Editing a minibinder against a bacterial Suppressor of fused-like domain-containing protein

Target sequence: MKEVTEIDKKYFRYVSQAIGVNSEVFAYYDENETHSIDILSCDDPTDSEVKFYSTIGLSGYPNPINIKDGSVANIPVELLMAGYKEYEQIPNILSTASFFIIKNKWNCQPGTVFETIVSDYYRCDMKHIMFTPPFLWEDKLSRVEIDNRKIYPLLLVPISDKELEYKSKYGTDALETLFENEAIDIFDIKRKSVV

Starting binder sequence: MVLTLKEKLLSWTERRKKALEQWMGGGGNGVSDKPYNPSKEEVEKAYAEARGIFIPLDMPDSLLTEKEQRILKKQKKRHKEWQ

The two are predicted to dock like this:
Amino acid sequence: MKEVTEIDKKYFRYVSQAIGVNSEVFAYYDENETHSIDILSCDDPTDSEVKFYSTIGLSGYPNPINIKDGSVANIPVELLMAGYKEYEQIPNILSTASFFIIKNKWNCQPGTVFETIVSDYYRCDMKHIMFTPPFLWEDKLSRVEIDNRKIYPLLLVPISDKELEYKSKYGTDALETLFENEAIDIFDIKRKSVV
Amino acid sequence: MVLTLKEKLLSWTERRKKALEQWMGGGGNGVSDKPYNPSKEEVEKAYAEARGIFIPLDMPDSLLTEKEQRILKKQKKRHKEWQ
Repeated sequence: MKEVTEIDKKYFRYVSQAIGVNSEVFAYYDENETHSIDILSCDDPTDSEVKFYSTIGLSGYPNPINIKDGSVANIPVELLMAGYKEYEQIPNILSTASFFIIKNKWNCQPGTVFETIVSDYYRCDMKHIMFTPPFLWEDKLSRVEIDNRKIYPLLLVPISDKELEYKSKYGTDALETLFENEAIDIFDIKRKSVV
Repeated sequence: MVLTLKEKLLSWTERRKKALEQWMGGGGNGVSDKPYNPSKEEVEKAYAEARGIFIPLDMPDSLLTEKEQRILKKQKKRHKEWQ
């Protein structure tokens, strides 16, 4: 049985102070009970209908990323996702993404897509998860160093099949421009696709 | 002055650009623009092995299998460790 580490506690305070109020932490398990991930839940301070979720401890696992100079660097991440409070399965989307990284050795960076992960939990157009830098919190939530571990938060945004197609054709920047222009509601996992 | 979440989304691309620069750090040695893209076979394997579950802490034992009861017990213990 793992203990909550001092790095976990420090990151909890950092992310909790950055993103919300009324923070709680729950452990999520994979189906065969061999792994777990702690997930913080909290309320947005300005809209009590929106909850934020963050992993705590995923940054202790490898995330090898290709660097522009051709080398490979380990970029430890913590994952965040947001949604309306009635979408109670959002933290399970986050735990499953975490287990893909922990167990299956997947990796992620801004622009990565984990396909079909939403479909296990909701029947809706938003089937996939795109990784973005944590752009909602200005400089309050960003790359942070805690006890010599650099931790790279990522915000997960649900996208549809058509939006993934659009991204593949025109690039991530084009998709995000479309999202801005259409003022999509990223907190509504059942939102309509913009394309 | 505090912007609402929806007001922040109206400046998504400017915010994303700044967040990415802060995420990557300054300098010219950033991450590659070729992110990991698992094969169809890798995706199928992942979903066979890695699916997350959660039992609401107030779920009565009488509604749960023995496996679910074990998970719930672990969840309650961990939740207490965080308090």

All structures and binding effects here come from computer predictions, not from measurements.

Step 1. The binder edits are Y36F+E49Q+I71P. Loop residue Y36 rests on target W106 and N107, E49 in helix 2 hydrogen-bonds to target K103 and N104, and I71 in helix 3 touches target Y29 and E33. Predicted affinity decreases, so the starting design remains the incumbent, the best so far. F36 and Q49 preserve the old contacts, but P71 leaves target Y29, and binder K67 loses its bond to target E31. Proline may distort helix 3, although that edit is not isolated.

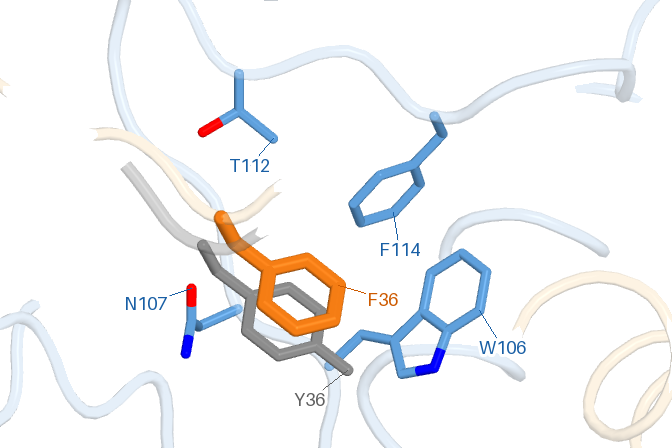
Y36F beside target W106, N107 and F114, with the old side chain gray, the new one orange and target residues blue. Only one of the repeated predictions is pictured each time, with dashes for its possible hydrogen bonds; the description keeps to bonds found in a majority of the models.

Step 2. In T13E+S32A+Y36N, helix 1 residue T13 starts out hydrogen-bonded to target E180, loop residue S32 pairs backbones with target N66, and Y36 lies on target W106 and N107. Predicted affinity is about the same, and the incumbent stays. E13 bonds to target T177 but sits near the like-charged E180. A32 keeps the backbone pairing, which needs no hydroxyl. N36 has no lasting contact, suggesting that the ring there is dispensable.

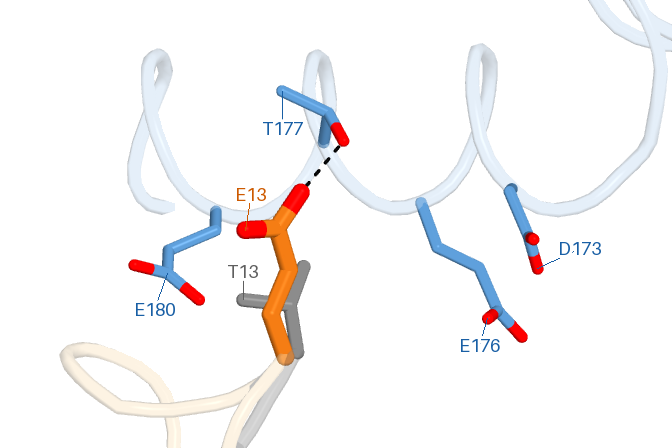
T13E with target E176, T177 and E180.

Step 3. Y36M+E42K replaces the same loop tyrosine and a helix 2 glutamate that only grazes target W106. The modelled interface holds roughly level, and neither edit is kept. M36 lies against target I65, N66 and N107, while K42 finds no steady partner. The flexible methionine may simply trade one modest packing site for another.

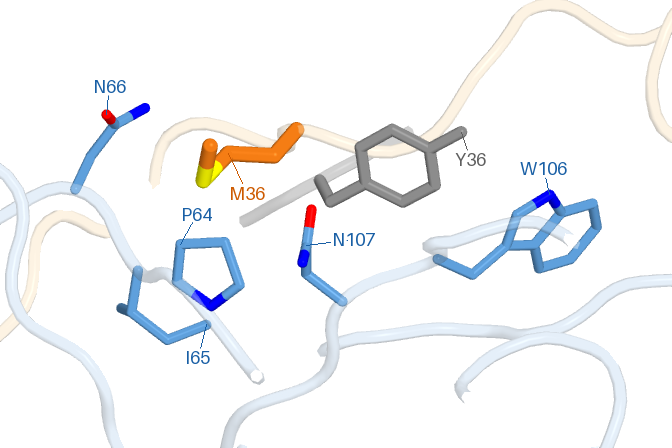
Y36M among target I65, N66, W106 and N107.

Step 4. L10I+Y36T pairs another replacement of Y36 with a helix 1 edit, where L10 brushes target E180 and A183. Predicted affinity hardly moves, so the incumbent stands. I10 remains peripheral, and T36 only just reaches target N107. Again, aromatic packing at binder position 36 appears to contribute little.

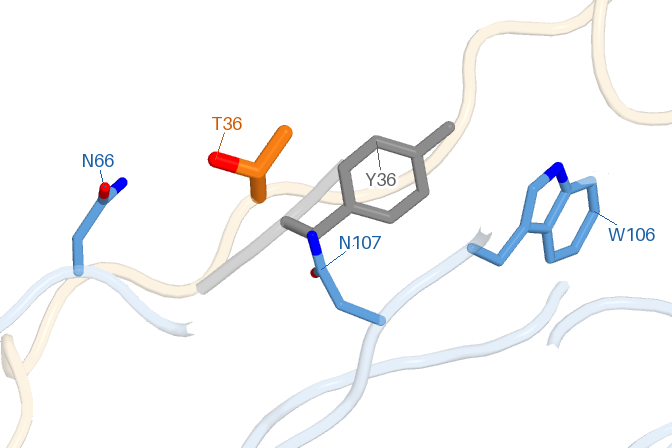
Y36T near target N66, W106 and N107.

Step 5. The edits are L9E+R16A+I53P. In helix 1, L9 nestles against target F135, I186 and F187, and R16 forms salt bridges with target D173 and E176. Loop residue I53 pairs backbones with target Y29. The combination is predicted to diminish binding and is dropped. E9 and P53 lose steady contact, and A16 retains only target F135. Each edit has a plausible cost: a charge facing a hydrophobic patch, lost charge pairing, and a proline with no backbone NH to donate.

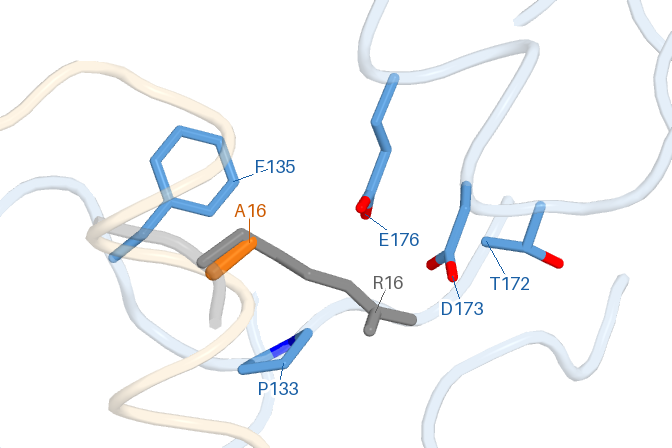
R16A with target F135, D173 and E176.

Step 6. A46I+E49D alters helix 2, where A46 touches target F100, N104 and W106, and E49 bonds to target K103 and N104. With predicted affinity essentially unchanged, the incumbent stays. I46 keeps only target N104, while D49 exchanges its bond to that residue for one to target N32 and a salt bridge with target K103. The polar gains may offset the lost aromatic contacts.

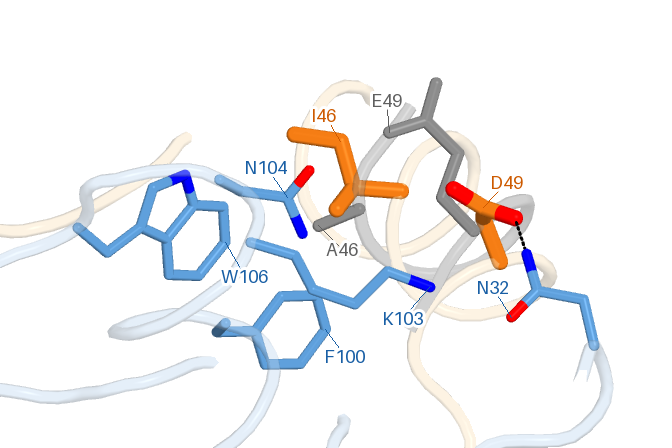
A46I+E49D with target N32, F100, K103, N104 and W106.

Step 7. P35A+R51N changes two loop residues: P35 sits on target Q109 and T112, and R51 leans on target E31 and pairs with its backbone. The modelled interface deteriorates, and both edits are discarded. A35 and N51 merely skim the target, and binder G52 and I53 lose backbone bonds to target Y121 and N92, respectively. Either loop may be seated less well; their effects cannot be separated.

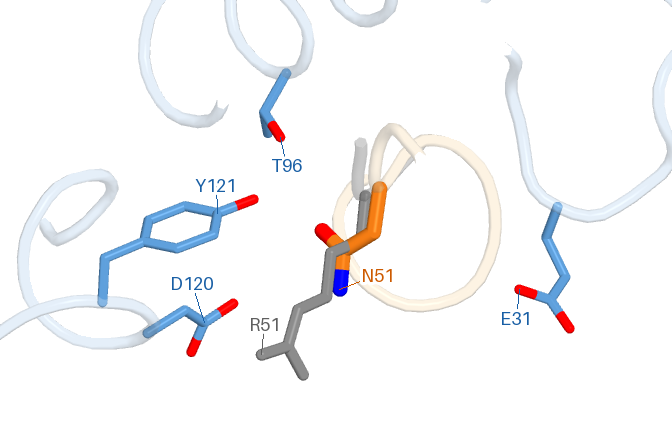
R51N near target E31, T96, D120 and Y121.

Step 8. Next comes R15K+L20K+K67E. In helix 1, R15 forms a salt bridge with target E138, and L20 covers target P110 and P133. K67 in helix 3 bonds to the backbone of target E31. Predicted affinity is lower, so the incumbent stands. K15 loses the salt bridge, K20 abandons the prolines to pair with target D173, and E67 lies near the like-charged target E33. The new ion pairing probably cannot make up for the repulsion and lost contacts.

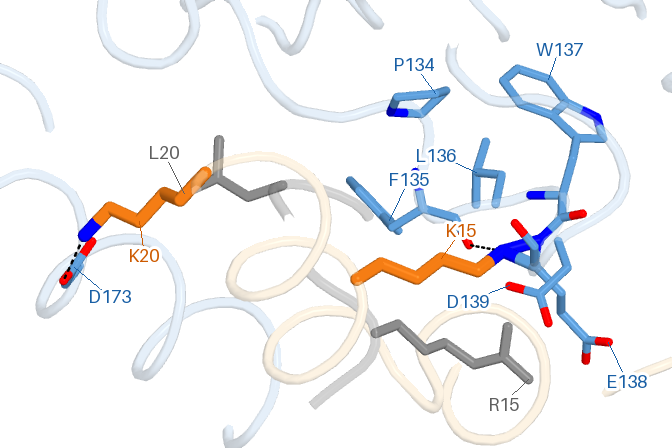
R15K+L20K with target F135, E138 and D173.

Step 9. W23Y+W82F exchanges two tryptophans for smaller aromatics. W23 in helix 1 fits among target I75, Q109, P110, Y152 and L154, bonding to the backbone of target P153. W82 in helix 3 sits among target V4, D8, F12, V25 and I56, bonding to target D38. Predicted affinity decreases sharply, and the pair is rejected. Both new rings keep some packing but lose the hydrogen bond. Indole's breadth and NH donor likely matter at one or both sites.

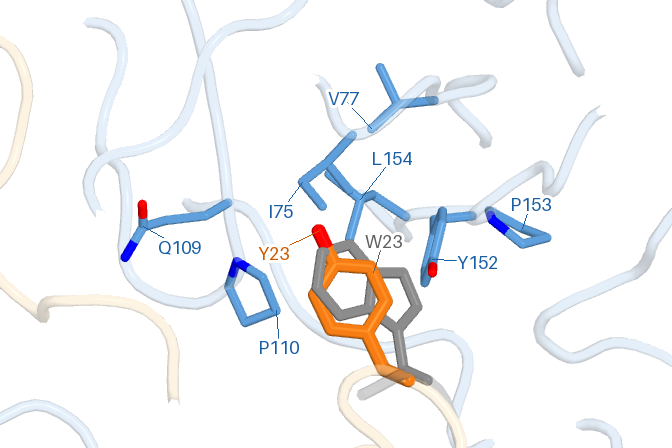
W23Y among target I75, P110, Y152, P153 and L154.

Step 10. In K8I+R51L, helix 1 residue K8 initially contacts target L136 and pairs with target E138, while loop residue R51 engages target E31. The modelled interface is about as good as before, and the incumbent stays. I8 keeps only its packing on target L136. L51 touches target D120 and, unlike N51, preserves the backbone bond to target E31, so backbone placement may matter more here than charge.

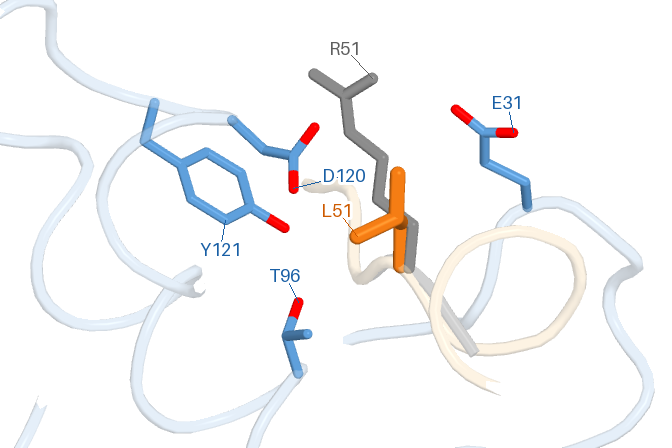
R51L beside target E31, D120 and Y121.

Step 11. The edits are L5P+Y47L. L5, early in helix 1, touches target D44, F52 and F187. Y47 in helix 2 rests on target F100, T116 and I117 and hydrogen-bonds along target E115 to I117. The pair is predicted to boost binding and becomes the incumbent. P5 meets target D44, D47, V50 and F187, L47 meets target F100 and D120, and binder V43 gains target F100 and T116. Proline is often tolerated at a helix's start, and the smaller leucine may let helix 2 settle differently, but neither edit is isolated.

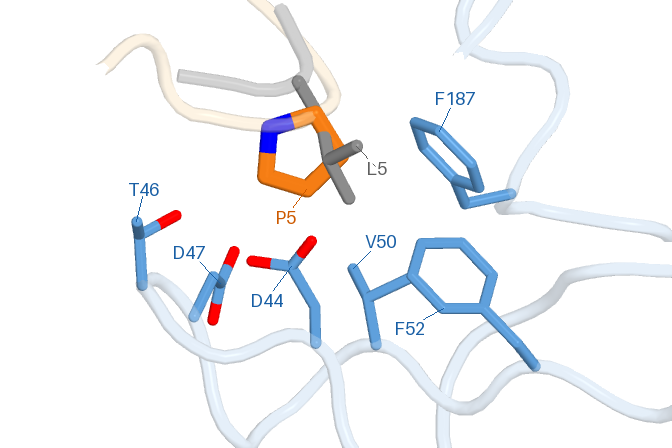
L5P with target D44, D47, V50, F52 and F187.

Step 12. G25D+V43I+A50N is applied to the new incumbent. Loop residue G25 grazes target R143; in helix 2, V43 touches target F100, W106, E115 and T116, and A50 touches target F99 and F100. Predicted affinity stays about level, and nothing is carried forward. D25 remains marginal, I43 keeps only target T116, and N50 adds hydrogen bonds to target T96, K103 and N104. These bonds may balance the lost packing.

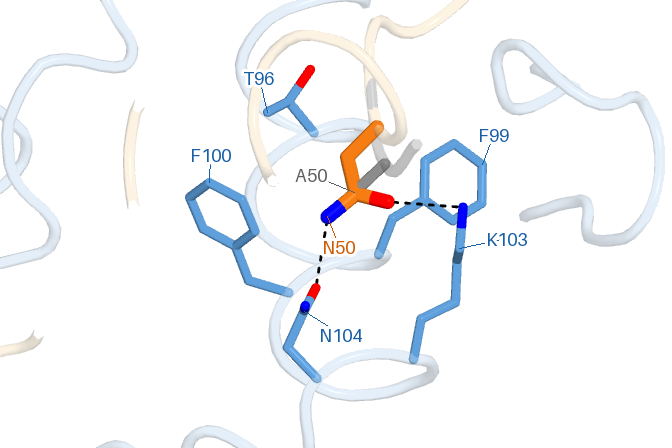
A50N among target T96, F99, F100, K103 and N104.

Step 13. R16N+V43R+R78E edits each helix. R16 pairs with target D173 and E176, V43 lies on the patch around target F100 and W106, and R78 pairs with target D38 while bonding to the backbone of target K2. The modelled interface deteriorates greatly, and the incumbent stays. R43 gains a salt bridge with target E115, but N16 loses its salt bridges and E78 puts a negative charge beside target D38. Lost charge complementarity is the likely cause, consistent with step 5.

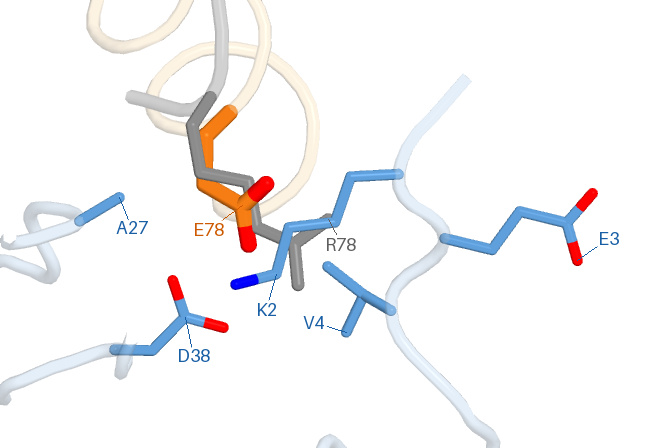
R78E with target K2, V4, A27 and D38.

Step 14. N37S+E42D shortens two side chains: loop residue N37 bonds to the backbone of target V113, and E42 in helix 2 leans on target W106. Little changes in predicted affinity, so the pair is not retained. S37 and D42 reproduce those contacts, which probably explains the tolerance.

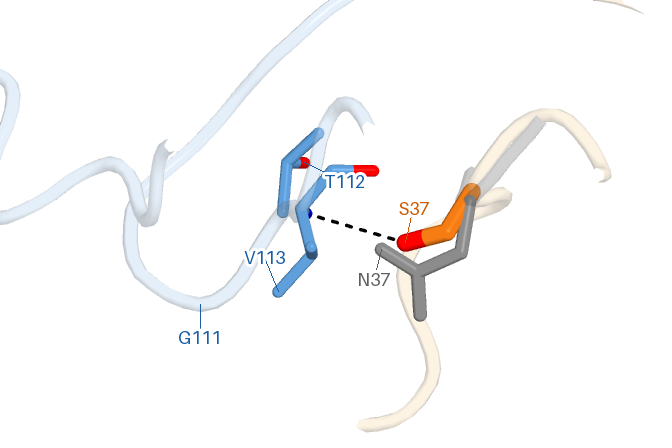
N37S near target G111, T112 and V113.

Step 15. The edits are E14Y+G30E+E49D. E14 in helix 1 scarcely reaches target E180, while G30 in the loop and E49 in helix 2 use their backbones to bond to target K68 and K103, respectively. Predicted affinity is comparable, and the incumbent stands. Y14 stays peripheral, the backbone bonds survive, and E30 adds a salt bridge with target K68. The contacts do not explain why that addition brings no benefit.

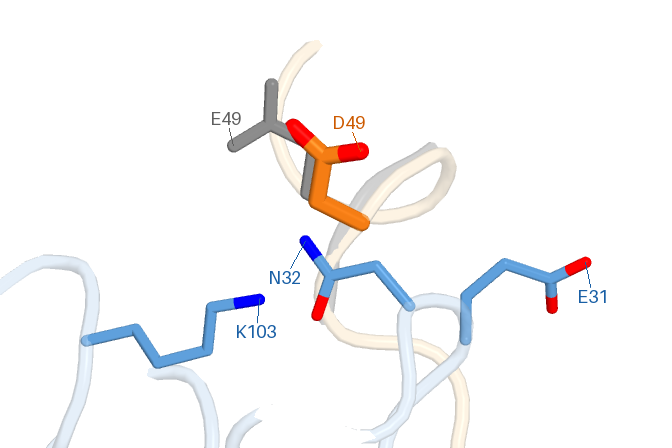
E49D beside target E31, N32 and K103.

Step 16. In K6R+V43I, K6 of helix 1 starts out paired with target D185 and resting on target F187, and V43 occupies its helix 2 site on target F100 and W106. The modelled interface neither improves nor deteriorates appreciably, so both edits are left behind. R6 keeps lysine's contacts and bonds to target Y84, while I43 makes only glancing contact. As in step 12, isoleucine seems to fit less snugly, without an evident net cost.

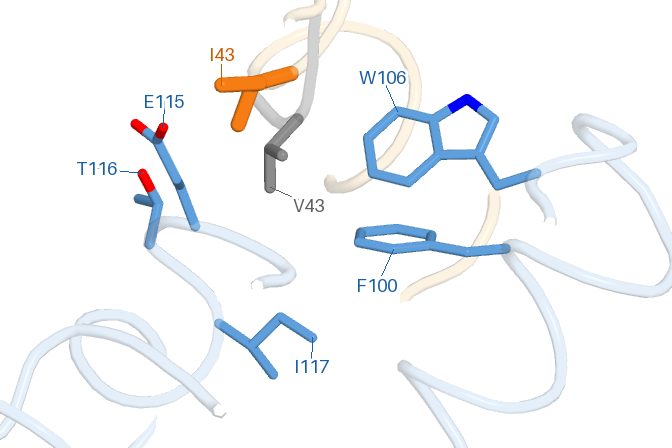
V43I with target F100, W106, E115 and T116.

Step 17. K6M+W82N replaces the helix 1 lysine paired with target D185 and the helix 3 tryptophan lodged among target V4, F12, V25 and I56. Predicted affinity is lower, and the incumbent stays. M6 keeps packing but loses the salt bridge. N82 still bonds to target D38, yet rests only on target V25. This suggests that a hydrogen bond cannot replace the large ring, though K6M may share the cost.

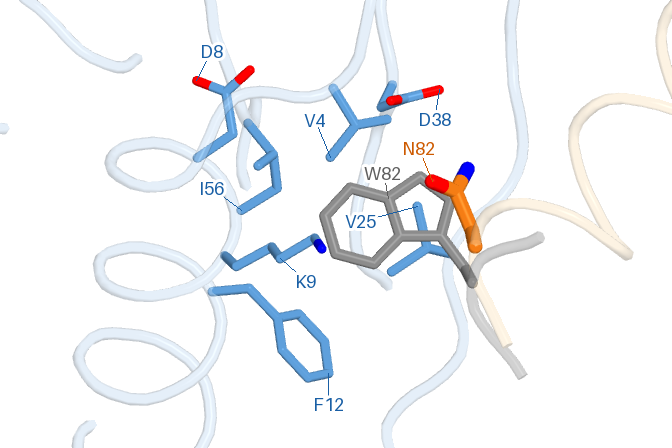
W82N among target V4, F12, V25, D38 and I56.

Step 18. Y36E+N37S+G52S changes three loop residues. Y36 rests on and bonds to target W106, N37 bonds to target V113, and the G52 backbone bonds to target T96 and Y121. Predicted affinity increases, and all three edits enter the incumbent. E36 bonds to target N66, and S37 keeps target V113. S52 retains glycine's bonds, adds others to target N92 and S95, and touches target F99. Filling this site with a small polar side chain is a plausible source of the gain, but G52S is not tested alone.

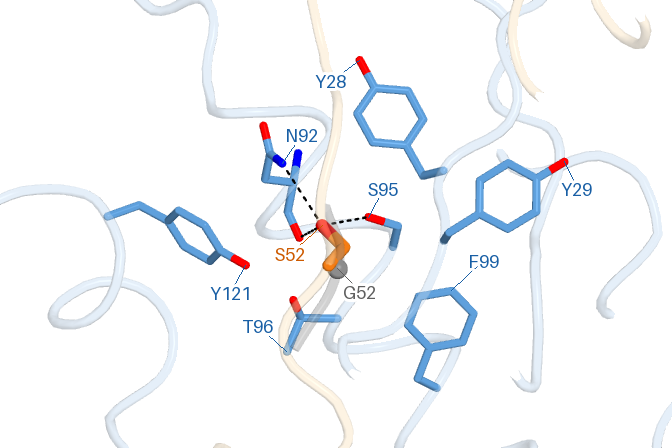
G52S with target N92, S95, T96, F99 and Y121.

The best design overall carries L5P+Y36E+N37S+Y47L+G52S, from steps 11 and 18, and its predicted affinity is far higher than that of the starting design.

Final binder sequence: MVLTPKEKLLSWTERRKKALEQWMGGGGNGVSDKPESPSKEEVEKALAEARSIFIPLDMPDSLLTEKEQRILKKQKKRHKEWQ

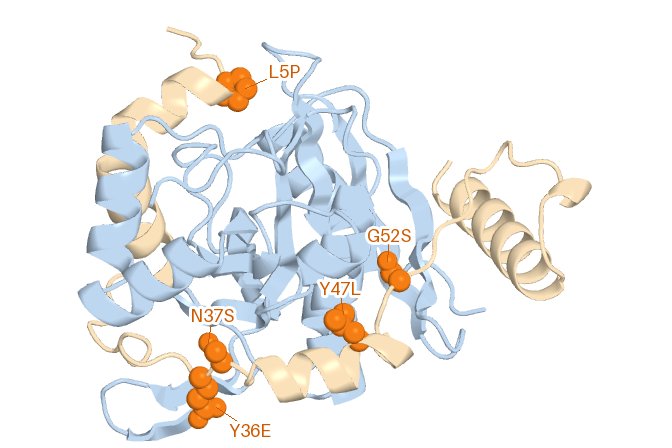
The final complex, with the target pale blue, the binder pale orange and side chains that differ from the start as orange spheres.

The predictions favor a binder anchored by large hydrophobic side chains and by positive charges facing the target's acidic residues. Because every step combines edits, individual roles remain inferences. Tryptophan is favored at binder positions 23 and 82, where it offers both broad packing and a hydrogen bond. Binder L9 and L20 suit the nonpolar patches around target F135 and P133, and binder W12 packs extensively nearby, though it is untested. Binder R16 and R78 complement target E176 and D38.

In the middle of the binder, the predictions favor preserving the backbone bonds from positions 51 and 53 to target E31 and Y29, with a small polar serine at 52 and proline retained at 35. Proline at 5 and leucine at 47 are favored as a pair, while position 36 accepts varied chemistry.

The changes to avoid, by these predictions, are shrinking binder W23 or W82, putting charges at 9 or 20, removing the positive charge at 16 or 78, placing acids beside target E33 or D38, and introducing proline within helix 3 or at the backbone-paired position 53.